Engineer: The target is a protein-tyrosine-phosphatase from Pseudomonadota: MTIHLLFVCLGNICRSPMAEFLMREKIKQAGLETVIKTSSAGTSGWHDGEDMHCGTADILDQCHIDSTGFRSKKVQRQHWQEFDYIIAMDNSNLQDLERLFGHHPDKLFKITELCPDLGYDHIPDPWYSKDFNQTYQLLNPCCDALLARLREKHHL

The starting minibinder is: MKELKREIEDLMFRVYRKYGIVNHEEHKRFFSEKFGYSDEEFDEVMMLMSRPDDPNALEKLRRLKELLEKNV

Predicted complex (target, then binder):
């Protein structure tokens, strides 16, 4: 049994690739890399086929996380059946996903819902601020909470 | 085309800072209210920024550059 996670933001170059690779590293460190798999996609498709933003790549390099081979892609209808959890970065992402897949809060939710004490109800888009350190500081505890939730729910 | 896209990205960031644009909805609203873009036109120009050279893209991107220049 393998659990498939899809992280989703607007362009799939800043937030969702950072989440994908941060979570993948946490899964590996927990010894769960054959049980939980990660991917990411964007709601817009603007950057399809592109590498992640250099700001995200720089953060991952500082964490010593290899992201070689990443390519941006757009979320598609078949992803509903391919992924067990589809995890949005903000309300706009969630609304777009709900338009595509319907309302299913156990499978389709905003990552910040897992960290109510975070002080943020979404992951701000660093495309506009250029603050990739903030993105990391918010995503890192959210990914910890996600891993803990998956371990509890799936008895890992 | 790379130079034109770089100029547009720089201008867009300057506009974001000047008008306090921090998310996609505010960005789209600004283009609609200031430039008269429909949602489809906004999506199209954002996609054209990522595409390889396309002769049809050049006129639209030059127009976008002019609109941005008037608002920095």
């Amino acid at each position: 049994m393998t659990i498939h996670l899809l992280f989703v933001c607007l362009g799939n170059i800043c937030r969702s690739p950072m989440a994908e690779f941060l979570m993948r590293e946490k899964i590996k460190q927990a010894g769960l890399e054959t049980v939980i798999k990660t991917s990411s996609a964007g709601t817009s498709g603007w950057h399809d086929g592109e590498d992640m933003h250099c700001g995200t790549a720089d953060i991952l390099d500082q964490c010593h996380i290899d992201s070689t081979g990443f390519r941006s892609k757009k979320v598609q209808r078949q992803h509903w059946q391919e992924f067990d959890y589809i995890i949005a970065m903000d309300n706009s992402n969630l609304q777009d996903l709900e338009r595509l897949f319907g309302h299913h809060p156990d499978k389709l939710f905003k990552i910040t819902e897992l960290c109510p004490d975070l002080g943020y109800d979404h992951i701000p888009d660093p495309w506009y601020s250029k603050d990739f350190n903030q993105t990391y500081q918010l995503l890192n505890p959210c990914c910890d909470a996600l891993l803990a939730r998956l371990r509890e729910k799936h008895h890992l | 085309m790379k130079e034109l896209k770089r100029e547009i990205e720089d201008l867009m960031f300057r506009v974001y800072r000047k008008y306090g644009i921090v998310n996609h909805e505010e960005h789209k609203r600004f283009f609609s209210e200031k430039f008269g873009y429909s949602d489809e036109e906004f999506d199209e120009v954002m996609m054209l920024m990522s595409r390889p050279d396309d002769p049809n893209a050049l006129e639209k991107l030059r127009r976008l550059k002019e609109l941005l220049e008037k608002n920095v």

Analyst: The structures and outcomes here are all computed predictions, not measurements.

Engineer: Binder M47, in helix 3, rests against target W46. How does M47G look for binding?

Analyst: Promising: predicted binding improves, and this becomes the parent. Glycine hardly reaches W46, while binder E9 now meets target W127. Removing the side chain may let the binder settle more favorably.

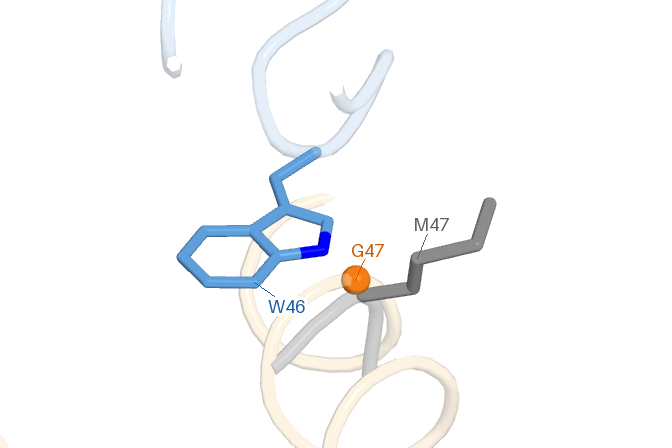
M47G beside target W46, with the old side chain in gray, the new residue in orange and the target in blue. In every panel, a dashed line is a polar contact in that particular model; only those that persist from model to model count as bonds in the text.

Engineer: Binder D43, also in helix 3, hydrogen-bonds to target W46. True or false: D43W changes binding very little.

Analyst: False; predicted binding deteriorates sharply. Tryptophan lies against target S44 and W46 without the hydrogen bond, and binder E9 leaves target W127. The large ring probably crowds this spot.

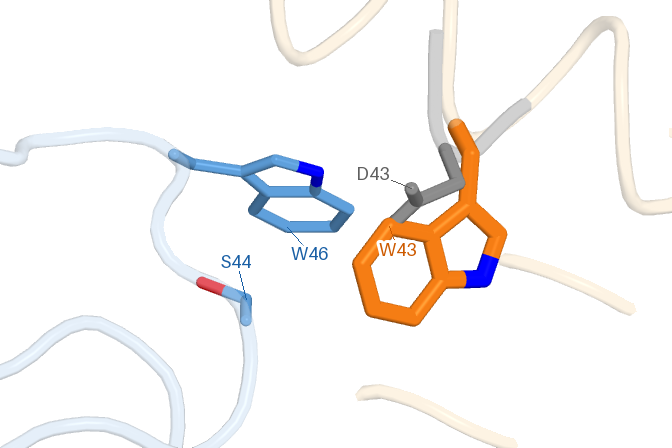
D43W with target S44 and W46.

Engineer: Binder R51, in a loop, only grazes target G45. Is R51H worth it?

Analyst: Probably, yes. A gain is predicted, so it joins the parent. Histidine hydrogen-bonds to the backbone of target D48, which seems to outweigh binder S50 losing its bond to the backbone of target W46.

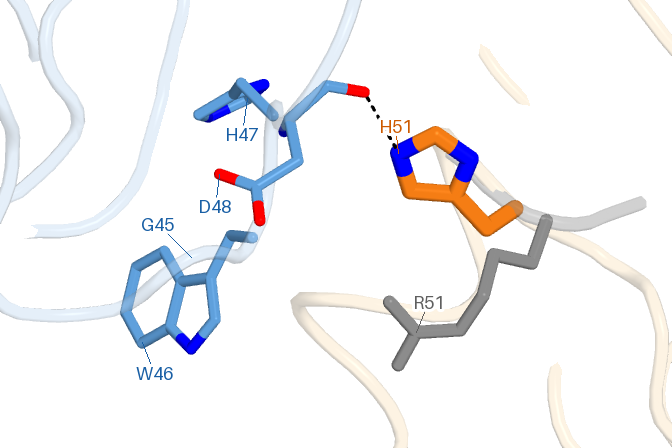
R51H with target G45, W46, H47 and D48.

Engineer: Binder Y16, in helix 1, lies against target W127 and Y128 and hydrogen-bonds to W127. How does Y16F look?

Analyst: Poor; modelled binding weakens. Phenylalanine keeps both ring contacts, and binder H27 gains one with target W127, but the hydrogen bond disappears. The tyrosine hydroxyl likely matters.

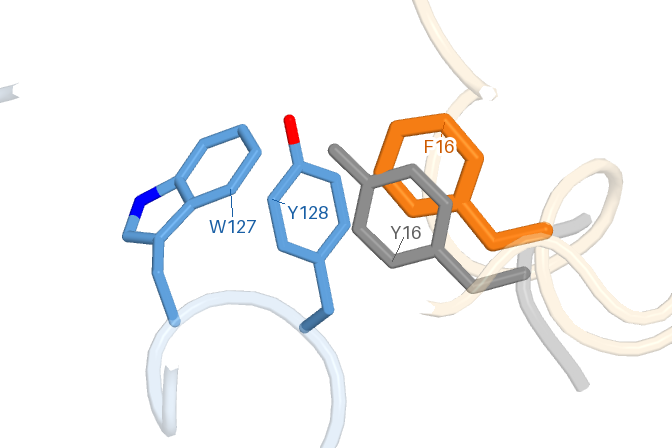
Y16F with target W127 and Y128.

Engineer: Binder M46, in helix 3, sits against target W46. True or false: M46F makes little difference.

Analyst: False; expected binding drops steeply. Phenylalanine still touches W46, but binder F42 no longer does, and binder H51 loses its bond to target D48. A rigid ring may displace neighbors that flexible methionine accommodates.

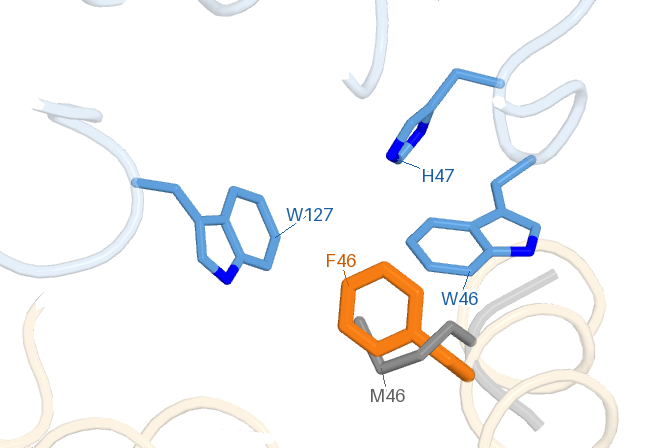
M46F with target W46, H47 and W127.

Engineer: Binder S50, in helix 3, hydrogen-bonds to target H47 and E50. Is S50R worth making?

Analyst: Probably not; binding is predicted to fall a long way. Arginine touches both but bonds only to H47, with no salt bridge to E50. It is probably too long for this site.

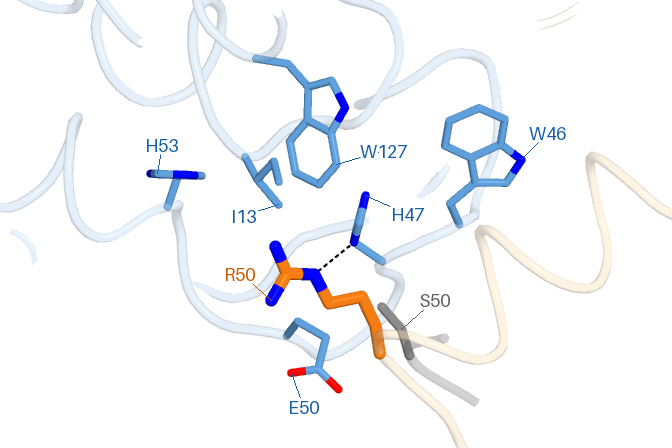
S50R with nearby target residues, including W46, H47 and E50.

Engineer: Binder H24, in helix 2, contacts target L10 and W46. How does H24P look?

Analyst: Very poor; computed binding is much weaker. Proline keeps L10 and trades W46 for target Y128. Its ring restricts the backbone, which may shift the start of the helix.

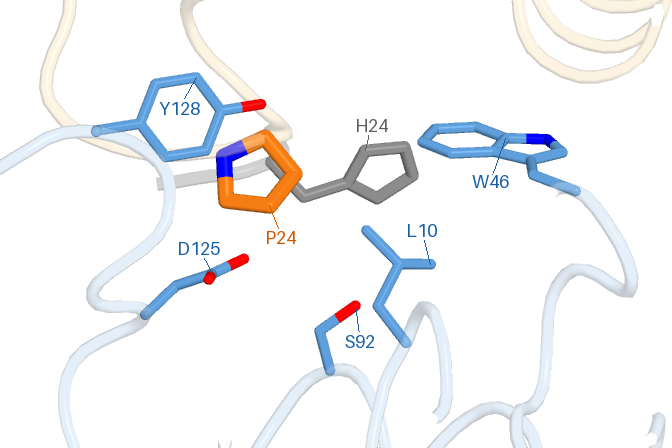
H24P with nearby target residues, including L10, W46 and Y128.

Engineer: Binder F13, in helix 1, lies across target Y128, S129 and K130. True or false: F13P leaves binding much as it is.

Analyst: False; a large loss is predicted. Proline only brushes K130, though binder S50 regains its bond to the target W46 backbone and binder H51 presses against target D48. Losing the aromatic surface and disrupting the helix could both contribute.

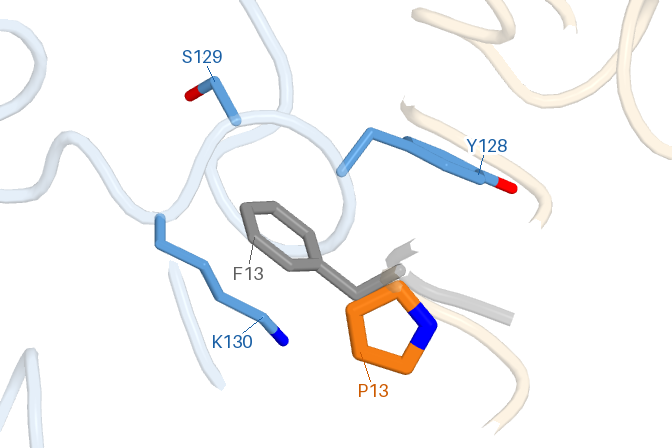
F13P with target Y128, S129 and K130.

Engineer: Back to binder H24, against target L10 and W46. Is H24M worth it?

Analyst: Not for binding; no real change is expected, and the parent stays. Methionine touches L10 but not W46, suggesting that the histidine ring is dispensable.

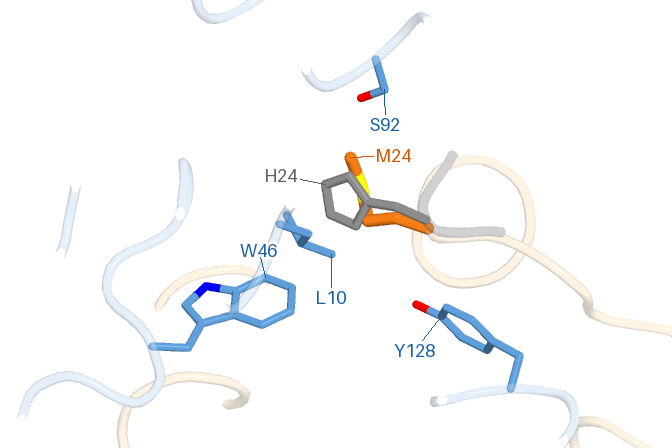
H24M with target L10, W46, S92 and Y128.

Engineer: Binder D43 has that hydrogen bond to target W46. How does D43H look?

Analyst: Very poor; predicted binding falls heavily. Histidine contacts target S44 and W46 and bonds to W46 through both side chain and backbone. Those contacts don't explain the loss, though bulk may, as with tryptophan.

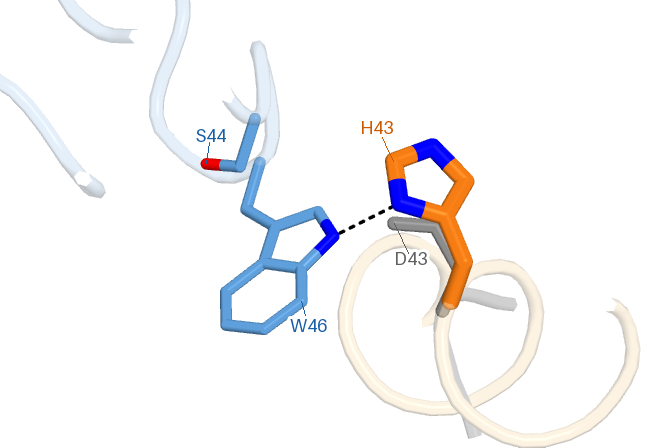
D43H with target S44 and W46.

Engineer: The binder's loop residue H51 bonds to the backbone of target D48. True or false: H51V changes little.

Analyst: False; modelled binding deteriorates greatly. Valine makes no lasting target contact, and binder K5 loses its salt bridge to target E50, although binder S50 recovers its bond to the target W46 backbone. The loop probably needs the hydrogen bond that valine's side chain cannot supply.

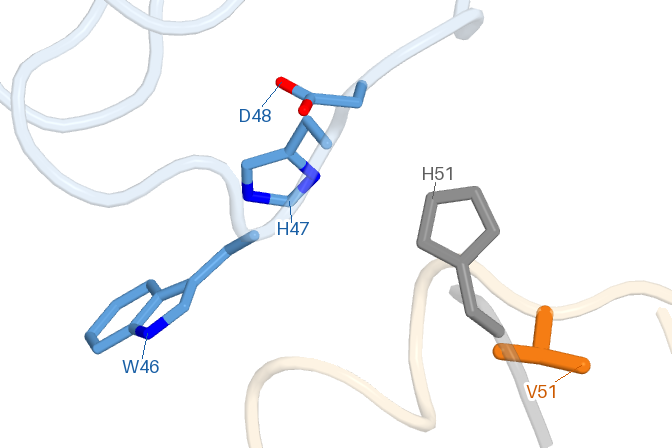
H51V with target W46, H47 and D48.

Engineer: I'm thinking about S50A, at the binder serine that bonds to target H47 and E50. Worth it?

Analyst: Probably not; binding is predicted to fall. Alanine rests on H47 but makes neither bond. Binder H51 gains a bond to the target W46 backbone, apparently too little to replace the hydroxyl.

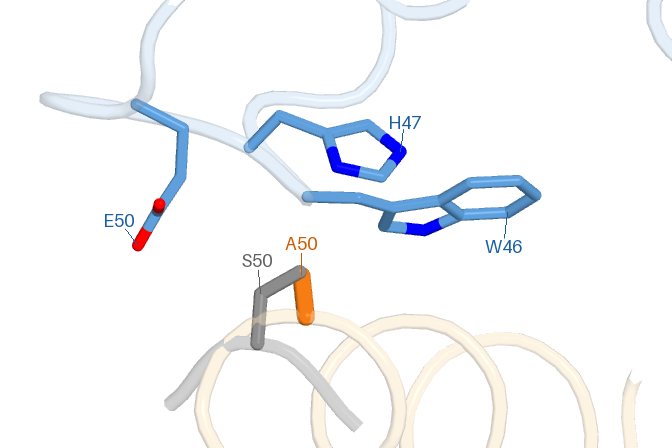
S50A with target W46, H47 and E50.

Engineer: How does D43S look, again replacing the binder aspartate bonded to target W46?

Analyst: Unremarkable, with predicted binding about the same, so the parent keeps aspartate. Serine bonds to W46 through side chain and backbone. This position seems to need a small polar residue, with charge optional.

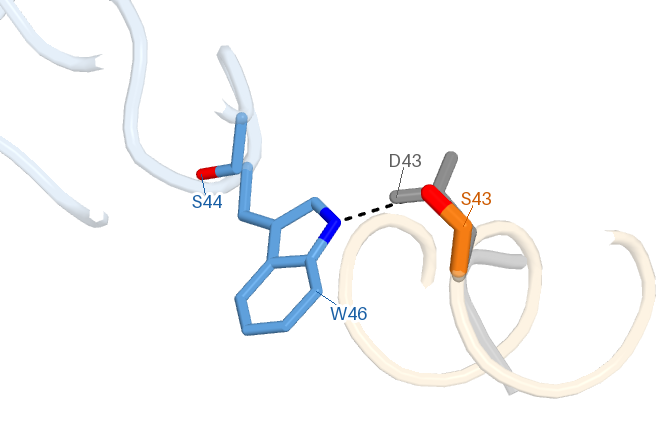
D43S with target S44 and W46.

Engineer: Binder H24 still touches target L10 and W46. True or false: compared with the parent, H24V changes binding very little.

Analyst: False; computed binding improves, and this design is the new parent. Valine contacts just L10. So does methionine, without a gain, so valine's compact, branched shape may simply fit the leucine better.

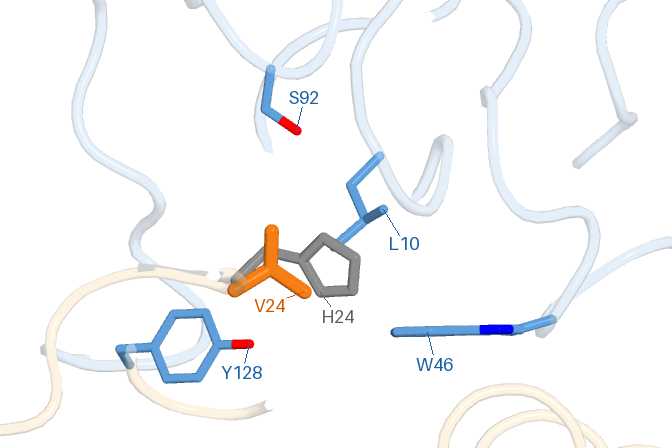
H24V with target L10, W46, S92 and Y128.

Engineer: Binder V22, in a loop, skims target D125 and Y128. Is V22T worthwhile?

Analyst: Not for binding; little change is expected, and valine stays. Threonine skims the same residues, and its hydroxyl appears to find no partner on the target.

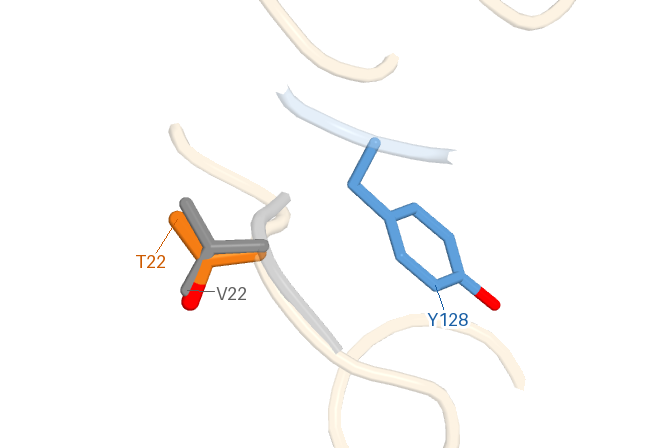
V22T with target Y128.

Engineer: Binder E66, in helix 4, has no consistent contact with the target. How does E66K look?

Analyst: Unremarkable; modelled binding is essentially unchanged, and the substitution isn't kept. Lysine makes no stable contact either, so the charge reversal is presumably too remote to matter.

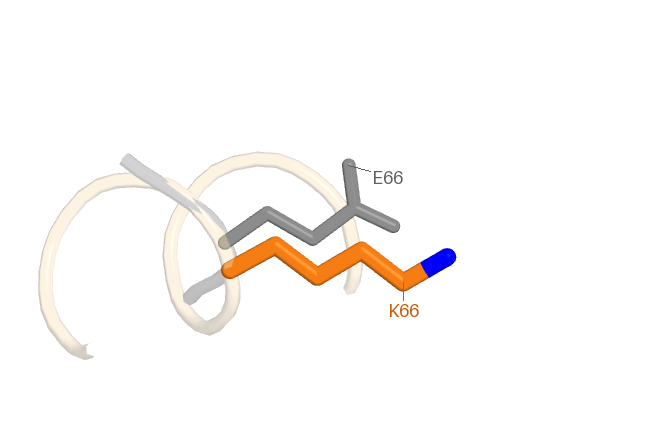
E66K, with no target residue close enough to draw.

Engineer: In the parent carrying V24, binder S50 bonds to target H47 and E50 and also presses against E50. True or false: S50A now makes little difference.

Analyst: False; predicted binding declines again. Alanine only touches H47, while binder H51 bonds to the target W46 backbone. Binder K5 loses its salt bridge to target E50, and binder E9 leaves target W127. A loss in both parents points to the serine's hydrogen bonds.

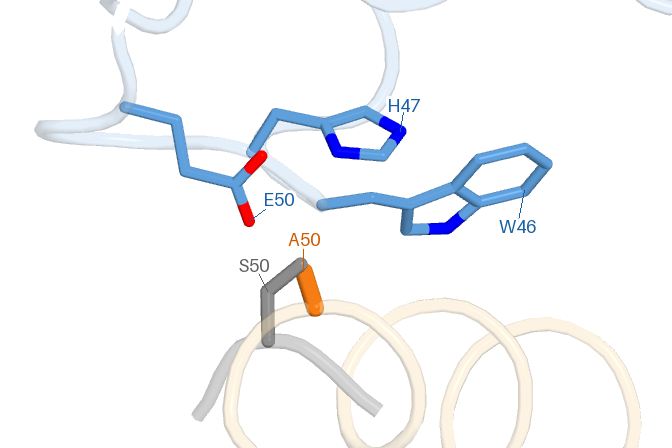
S50A with target W46, H47 and E50.

Engineer: Binder N23, in a loop, has only glancing contact with target Y128. Is N23M worth it?

Analyst: Probably not; weaker binding is expected. Methionine's contact is just as faint, and binder E9 parts from target W127. The local contacts don't explain it, though asparagine may help cap helix 2.

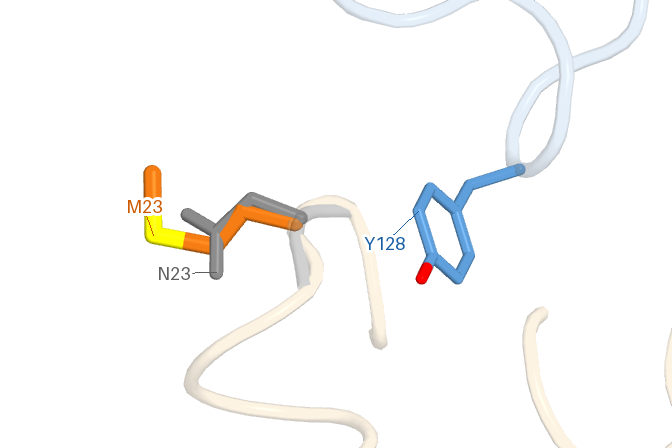
N23M with target Y128.

Engineer: Binder H27, in helix 2, leans on target Y128 and hydrogen-bonds to it. How does H27F look?

Analyst: Very poor; predicted binding is far weaker. Phenylalanine still meets Y128 but cannot make the hydrogen bond, suggesting that ring contact alone is insufficient.

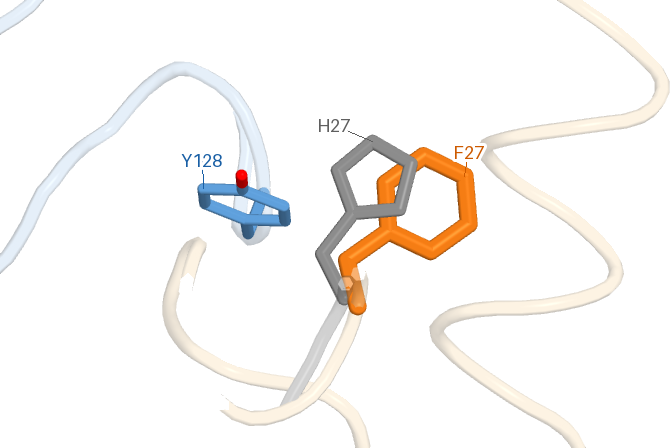
H27F with target Y128.

Engineer: Which design comes out best overall?

Analyst: M47G+R51H+H24V, which has a confidently modelled interface and is predicted to bind far better than the start: MKELKREIEDLMFRVYRKYGIVNVEEHKRFFSEKFGYSDEEFDEVMGLMSHPDDPNALEKLRRLKELLEKNV

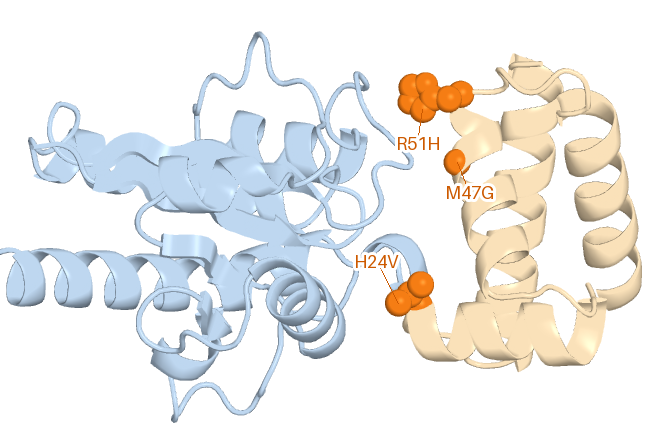
The final complex, with the target in pale blue, the binder in pale orange and the side chains changed by M47G+R51H+H24V as orange spheres.

Engineer: What does this target want from a binder?

Analyst: Around target W127, Y128 and K130, the predictions favor aromatic side chains: binder F13 for packing, and Y16 and H27 for both packing and hydrogen bonds. Against target L10, they favor a compact hydrophobic residue, valine, at binder position 24.

Around target W46, they favor limited bulk. Binder F42 and flexible M46 cover the tryptophan, position 43 takes a small hydrogen-bonding residue such as aspartate or serine, and position 47 does better as glycine than methionine. Nearby, binder S50 supplies a hydroxyl for target H47 and E50, and binder H51 bonds to the backbone of target D48.

The final model also pairs binder K5, E9, I21 and E25 with target E50, W127, Y128 and S92, respectively, though no substitution tests them.

The predictions argue against rings at binder positions 43 and 46, arginine at 50, proline at 13 or 24, methionine at 23, and removing the hydrogen-bonding groups at 16, 27, 50 or 51.